# An antibody Fv against a DUF4143 domain-containing protein

The starting design is an antibody Fv that sits across a helix and a neighbouring loop of a DUF4143 domain-containing protein from Bacteroidota. All structures and binding effects here are model predictions, so experiments might show something different.

Target sequence: MENLISSLPDGVTPWFYRTAAGAEIDLVIEVNARKKIAIEIKRSLSPSTSKGFAIGSEDVGATDCFIVYPHRERFALNKYTSAIPLLDMMKELRNIRSS

Starting design: VH: DVQLQESGPGLVKPSQSLSLTCTVTGYSITSISFWNWIRQFPGNELEWMGYIDYDGDIYYNPSLKSRISITRDTSKNQFFLQLNPVTTEDTATYYCARDNIRKRIIAYWGQGTLVTVSA VL: DIKMTQSPSLMSASPGEKVTMTCSASSSIEVVYWYQQKPRSSPKPWIYLTSRLLSGVPARFSGSGSGTSYSLTISSMEAEDAATYYCQQNDRPPETFGAGTKLEIK

In silico complex, binder last:
């Protein structure tokens, strides 16, 4: 968590999202009016999507969804969500203002 | 208001190439979304064929991977389908469609164009 | 590929009747999507994330389910609800649709 937050450019404020119904997003990052990132952090080497993350991502209006996990390979879980290593996610977050 | 319109030949001979254009108005194809081709067979079965995304990255249905090509021209705000070679089993109504990326549903469909593959 | 199986393939209902149709997945998925299609028209998004209605969809529609078993329910049939309904998964590529349930009014 702290490594992801420290990777953000100045002026970008992350937040988390949680509901009583079980939707949970570990980090929500608003890049601009049209782009919002949702991140879930998992300890599994075989990450998978969840209903709670899918619902939470719609609730916050996420356009880009990632599951950060402890392995070296980035891959698409489906059209909307990628599994991504911590270091690769940190690189993505450092560059969100460069696009 | 987003609109998608399919265009191309309605009749194609077996072993030839099927080529279709989707013309998009009211939304840039380089804006965050997914740009799909979907077909509907005469028995009404739907098959998702593939997409090109806003960055130009492509995913094809494995059932079509040796025959399908999806490309785009961002200057004309168009994306394209090529299927080669075709058989009579490729006769279908072809749709282009855009996702609502937040809701994760294929939200905006063209009106569809019938392509008949016949000798 | 995840196969989506819809049942029944054809059904009829009188105005005011409760309608339920089912969609089962060949392996577990997280959410399902529903589309309505009327003759000579393209499919329309109808229900997303299993249970959420698209804008303009009447409140008499609902969706439910989990794992491999999902359903669409109309609490009280209206003539305008006659259409073919397709379920879809996009949890694991390739995206797949069910064969549809055609709903007719009696």

Numbering is sequential along each chain. Binder residues are marked VH or VL, and unmarked numbered residues belong to the target. Both antibody chains close around the loop bearing Lys79 and Tyr80, with VH Asp99 and VL Glu95 forming salt bridges to the lysine. VL also lies along the helix from Lys51 to Asp59, while VH reaches Lys35, Thr63 and Asp64. Each round modifies the working design, the best so far, and is compared with it.

## The edges of the interface

The first round changes VL Pro93, which rests against Asn78 from CDR-L3, to Phe. The replacement is predicted to be tolerated, but offers no gain and is not kept. The ring reaches Asn78 and Lys79, and VL Glu30 gains contact with Ala54. Losses at VH Ile32 and VH Arg104 may offset these additions.

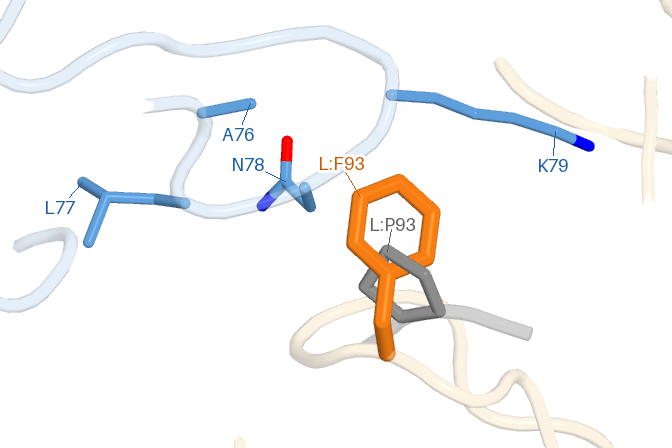
VL Pro93 to Phe beside Asn78 and Lys79, with the old side chain gray, the new one orange and target residues blue. Throughout, dashed lines are the polar contacts of just the one model drawn; the description keeps to bonds found in a majority of the models.

Next, VH Ile32 in CDR-H1, nestled against Lys35 and Thr63, goes to Asn. Predicted affinity is about the same, and isoleucine stays. Asparagine only grazes Thr63 and Asp64, suggesting that the original packing contributes little.

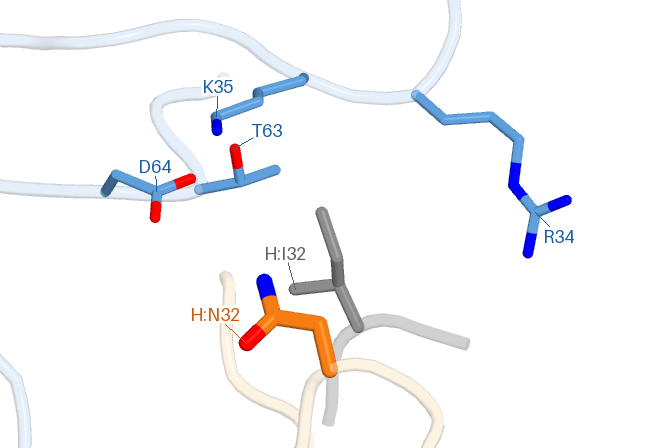
VH Ile32 to Asn near Lys35, Thr63 and Asp64.

## The acidic patch on the target helix

VL Arg52 in CDR-L2 forms salt bridges with Glu58 and Asp59, and round three changes it to Gln. Predicted binding is weaker, so arginine remains. The shorter, neutral glutamine finds no lasting contact, and the missing charge pairing is the likely cost.

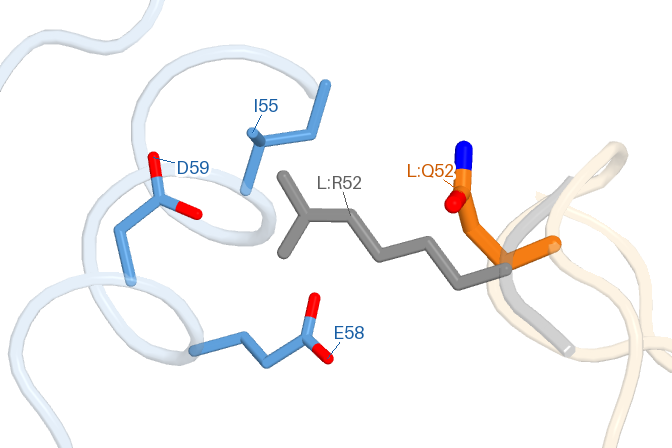
VL Arg52 to Gln facing Glu58 and Asp59.

Round four changes VL Tyr48, a framework residue that touches and hydrogen-bonds to Glu58, to Phe. Predicted affinity increases, and this becomes the working design. The ring still lies against Glu58, now without its hydrogen-bonding hydroxyl. The contacts alone do not explain the gain.

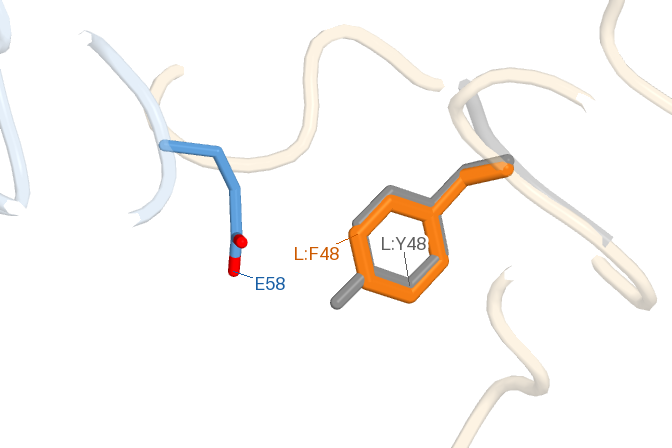
VL Tyr48 to Phe beside Glu58.

Round five returns to the partner of Glu58 and Asp59, changing VL Arg52 to Leu. This is predicted to weaken binding greatly and is discarded. Leucine makes no stable contact, VH Ile101 and VH Arg102 lose Thr63, and the latter also loses its hydrogen bond to Gly61. Both replacements tried here suggest that the acidic patch prefers a positive partner.

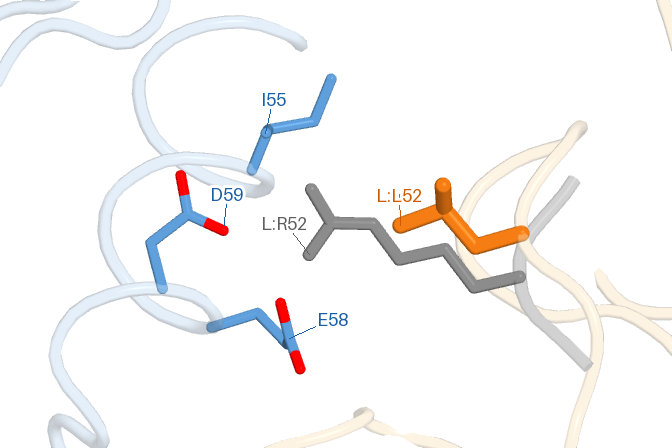
VL Arg52 to Leu near Ile55, Glu58 and Asp59.

## Around the target's Lys79 loop and Lys51

Round six pairs VH Arg104 to Ile with VL Asp91 to Ser. The CDR-H3 arginine lies against Tyr80 and bonds to it through its own backbone, while the CDR-L3 aspartate hydrogen-bonds to Thr49 and, through its backbone, Asn78. The pair underperforms badly in silico and is dropped. The binder cannot be placed reliably, so neither the new contacts nor the responsible replacement can be identified.

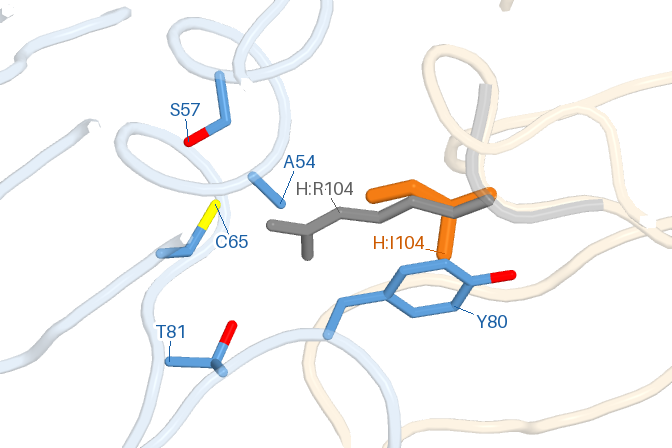
VH Arg104 to Ile, with Ala54, Tyr80 and Thr81.

Round seven changes VH Phe34, which contacts Lys79 and Tyr80 from CDR-H1, to Lys, and VH Arg104, also against Tyr80, to His. Predicted affinity decreases, and neither is kept. Histidine preserves the Tyr80 contacts. Lysine bonds to the backbone of Lys79 but gives up Tyr80, and VL Asp91 loses its bond to Asn78. A positive charge beside Lys79 may be unfavourable, though the two replacements cannot be separated.

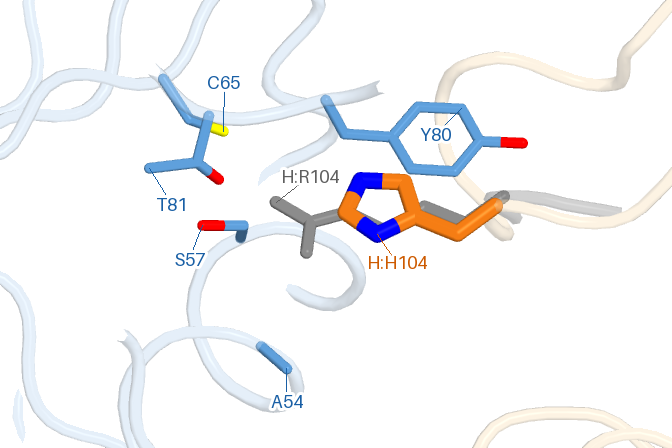
VH Arg104 to His near Ala54, Tyr80 and Thr81.

VL Val31 in CDR-L1 only brushes Lys51, and round eight changes it to Leu. This is predicted to be advantageous and joins the working design. The longer side chain now sits against Lys51, plausibly covering the hydrocarbon part of that lysine. VH Arg104 also picks up a hydrogen bond to Thr81.

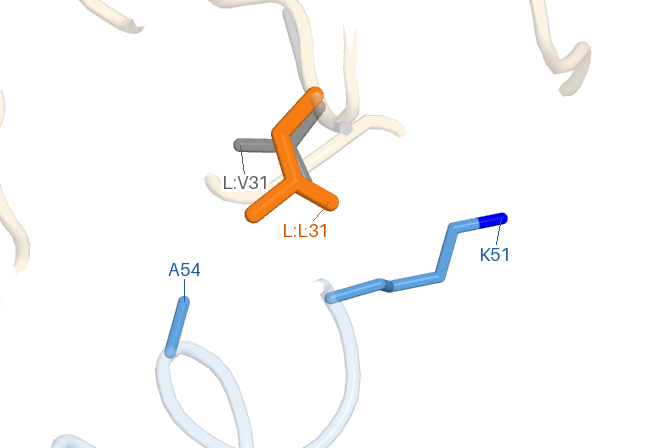
VL Val31 to Leu beside Lys51 and Ala54.

In round nine, VL Asn90, a CDR-L3 residue touching Tyr80, goes to Lys. Predicted binding is much weaker, so asparagine stays. Lysine hydrogen-bonds to Tyr80 but brings its charge close to Lys79, and repulsion probably outweighs the new bond. Contacts from VH to Lys35 and Thr81 also disappear, as does that of VH Ile101 with Tyr80.

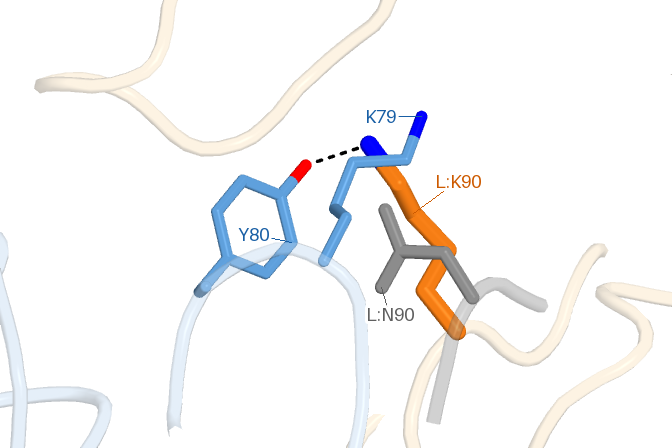
VL Asn90 to Lys beside Lys79 and Tyr80.

Round ten combines VL Leu31 to Met with VL Pro93 to Val, at positions touching Lys51 and Asn78 respectively. The combination is predicted to be damaging and is set aside. Methionine spreads across Lys51, Ala54 and Ile55, but valine loses hold of the target and VH Arg104 loses its Thr81 bond. Either replacement could be responsible.

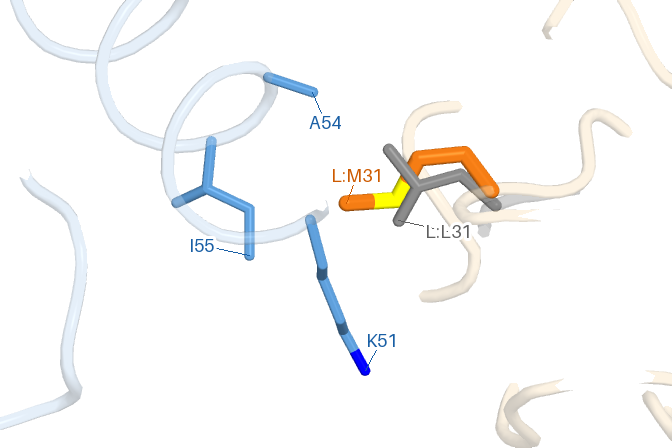
VL Leu31 to Met near Lys51, Ala54 and Ile55.

Round eleven changes VH Phe34 to Ala and VH Arg104 to Met. The phenylalanine contacts Lys79 and Tyr80, and the arginine contacts Ala54, Tyr80 and Thr81. Predicted affinity is essentially unchanged, and the working design stands. Alanine still touches Lys79, methionine retains the Ala54 and Tyr80 contacts, and the backbone of VH Ile105 gains a bond to Tyr80. In this pairing, a long flexible chain seems able to stand in for arginine without its charge.

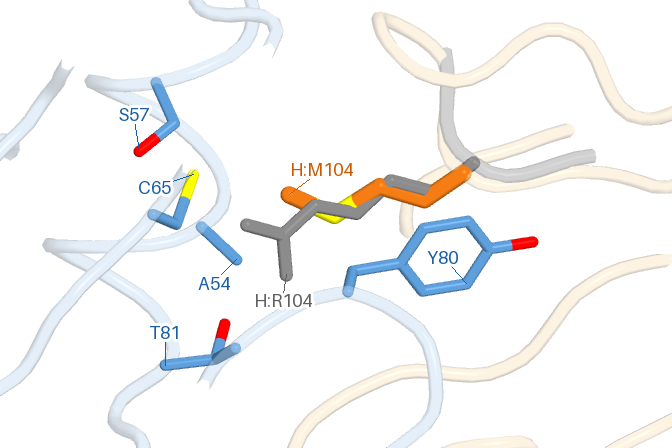
VH Arg104 to Met among Ala54, Tyr80 and Thr81.

Round twelve reverts VL Phe48, against Glu58, to Tyr, and changes VL Asp91, bonded to Thr49 and Asn78, to Val. This underperforms in silico and is not carried forward. Tyrosine regains its Glu58 hydrogen bond, while valine keeps only the backbone bond to Asn78. Other losses include the salt bridge from VH Lys103 to Glu58 and the bond from VH Tyr54 to Asp64. Round four suggests that the reversion contributes, leaving valine's effect uncertain.

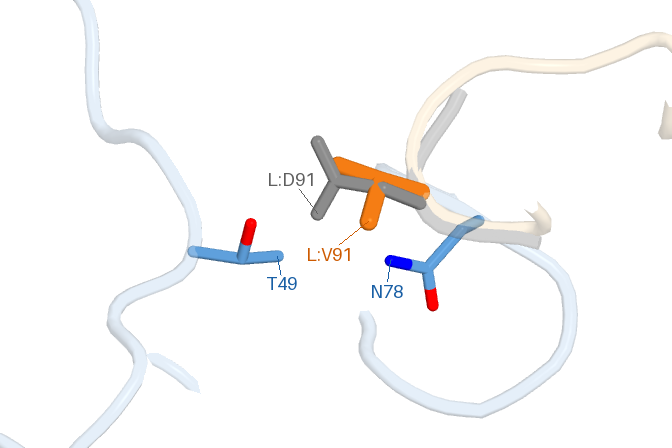
VL Asp91 to Val beside Thr49 and Asn78.

## CDR-H3 and the surrounding loops

VH Arg102 lies against Gly61 and Thr63 and hydrogen-bonds to the Gly61 backbone. Round thirteen changes it to Asn, which is predicted to be tolerated without benefit and is not adopted. Asparagine bonds to the backbones of Ser57 and Ala62 and touches Glu58 and Gly61, apparently an even trade.

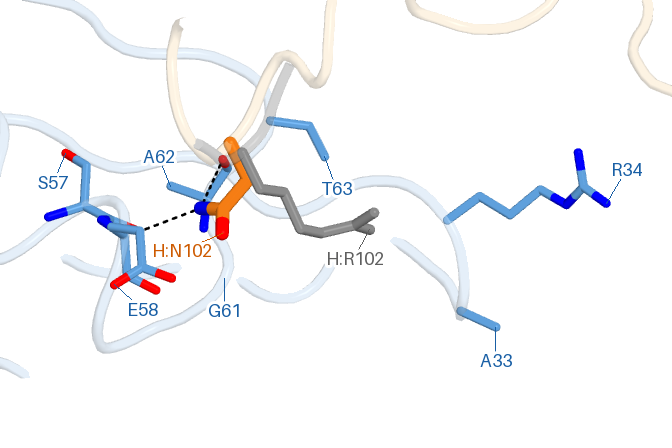
VH Arg102 to Asn near Ser57, Glu58, Gly61 and Ala62.

Round fourteen changes that same VH Arg102 to Pro, together with VH Phe34, against Lys79 and Tyr80, to His. The pair is predicted to strengthen binding, and both enter the working design. Histidine keeps both ring contacts, and proline settles against Glu58 and Gly61. VH Lys103, VL Pro93 and VL Glu95 add packing with Glu58, Leu77 and Lys79 respectively. Proline may stiffen the loop, and histidine may suit the polar surroundings, but neither can be credited alone.

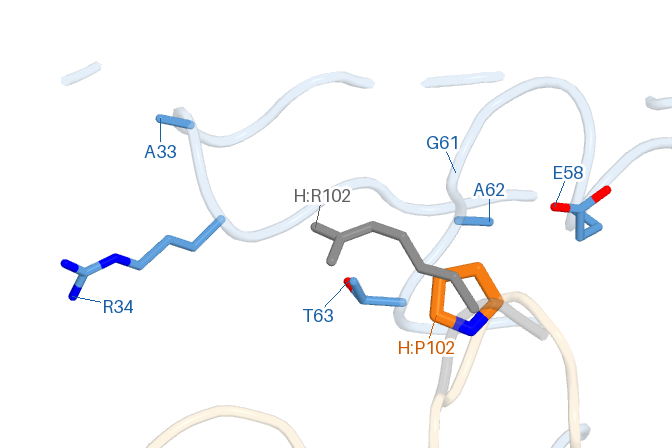
VH Arg102 to Pro near Glu58, Gly61 and Thr63.

Round fifteen combines VL Leu54 to Ile with VL Pro93 to Phe. The CDR-L2 leucine has no persistent target contact, while the proline touches Leu77 and Asn78. Predicted binding stays level, and neither is kept. Isoleucine remains off the target and phenylalanine touches only Asn78, so the larger ring again seems to add little.

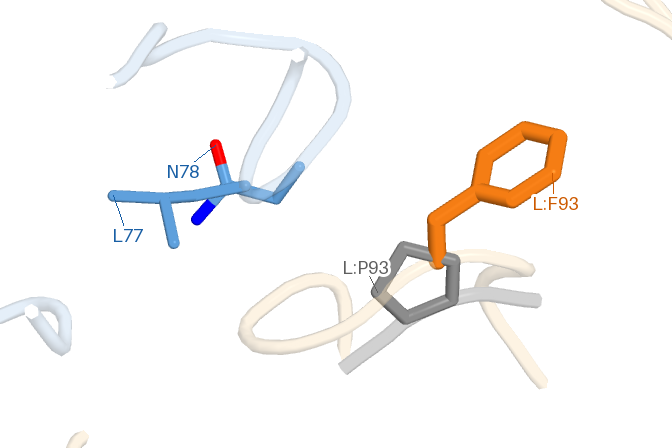
VL Pro93 to Phe beside Leu77 and Asn78.

In round sixteen, VH Lys103 and VH Arg104 both go to Tyr. The lysine forms a salt bridge with Glu58, and the arginine rests on Ala54 and Tyr80. Predicted affinity decreases sharply, and the pair is discarded. No reliable binding arrangement emerges, so lost charge pairing and crowding by the rings are only possible explanations.

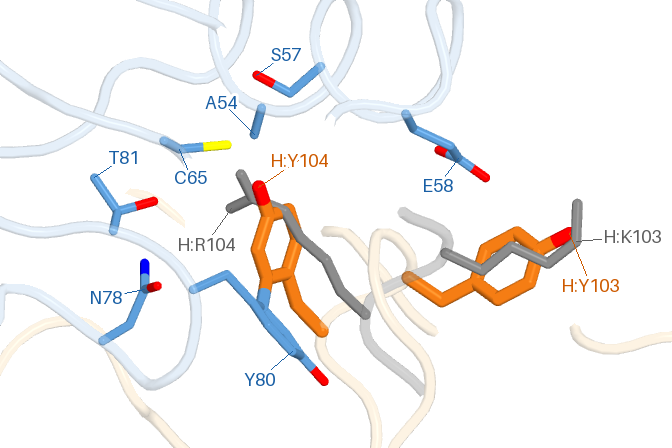
VH Lys103 to Tyr and VH Arg104 to Tyr, with Ala54, Glu58 and Tyr80.

Round seventeen changes VL Glu95, the CDR-L3 salt-bridge partner of Lys79, to Lys. The charge reversal is predicted to be severely damaging, so glutamate remains. Lysine hydrogen-bonds to Tyr80 but sits against Lys79, while VH Ile101 loses Tyr80 and VL Asp91 loses its Asn78 bond. Exchanging attraction for repulsion is the likely cause.

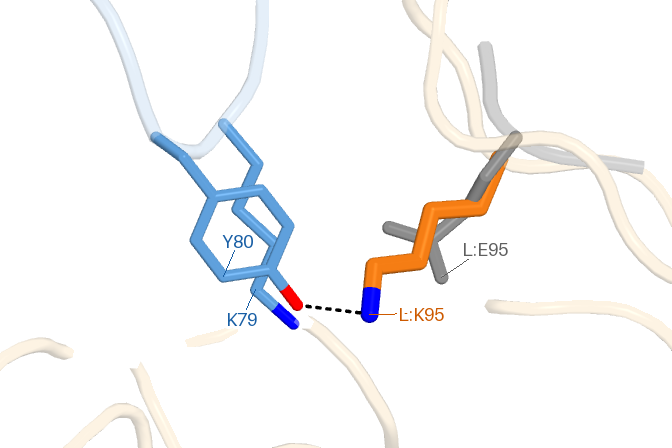
VL Glu95 to Lys beside Lys79 and Tyr80.

Round eighteen tests VL Leu54 to Ile alone, at a position with no regular target partner. The predicted effect is neutral, and leucine stays. Isoleucine does not engage the target either, which probably explains the indifference.

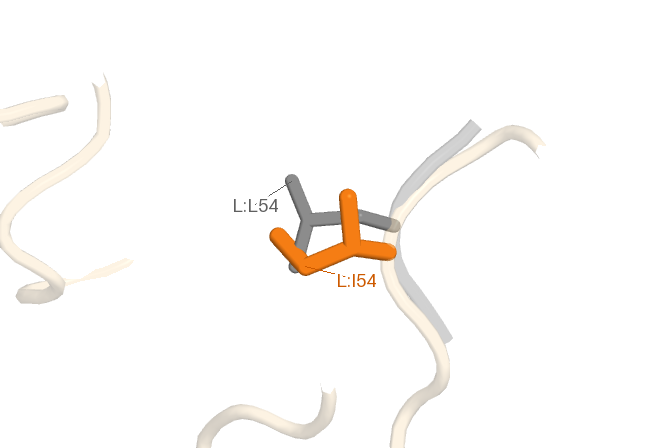
VL Leu54 to Ile, with no target residue close enough to be drawn.

## The interface as a whole

The best design overall comes from round fourteen and carries VL Tyr48 to Phe, VL Val31 to Leu, VH Phe34 to His and VH Arg102 to Pro. It far outperforms the start in silico, and its interface is modelled with confidence.

Final design: VH: DVQLQESGPGLVKPSQSLSLTCTVTGYSITSISHWNWIRQFPGNELEWMGYIDYDGDIYYNPSLKSRISITRDTSKNQFFLQLNPVTTEDTATYYCARDNIPKRIIAYWGQGTLVTVSA VL: DIKMTQSPSLMSASPGEKVTMTCSASSSIELVYWYQQKPRSSPKPWIFLTSRLLSGVPARFSGSGSGTSYSLTISSMEAEDAATYYCQQNDRPPETFGAGTKLEIK

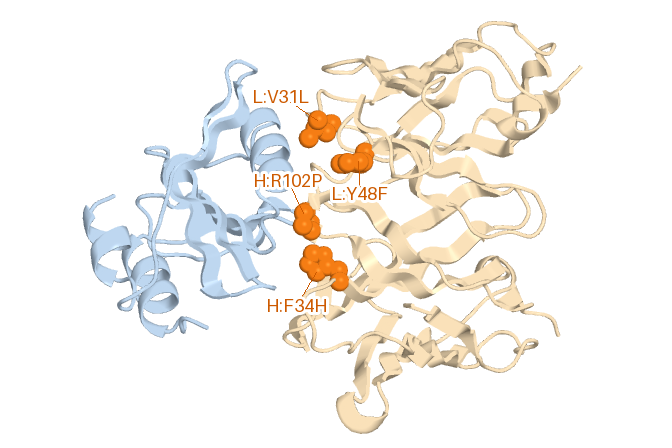
The final complex, with the target pale blue, the binder pale orange and side chains that differ from the start as orange spheres.

Above all, the predictions favour matching the target's charges. Lys79 is met by acidic side chains at VL Glu95 and VH Asp99, although the latter is never varied. The acidic patch favours positive partners, most clearly VL Arg52, with VH Lys103 also pairing with Glu58.

Around these charges, the predictions favour leucine at VL 31 against Lys51, phenylalanine at VL 48 against Glu58, and histidine at VH 34 together with proline at VH 102. VH 104 appears suited to a long, flexible side chain lying along Ala54 and Tyr80. VH 32, VL 54 and VL 93 tolerate some change without predicted benefit.

The predictions argue against adding lysine near Lys79, especially at VL 90 or VL 95, and against removing the positive charge at VL 52. Branched or bulky aromatic residues at VH 104 also warrant caution, though that evidence comes only from paired replacements.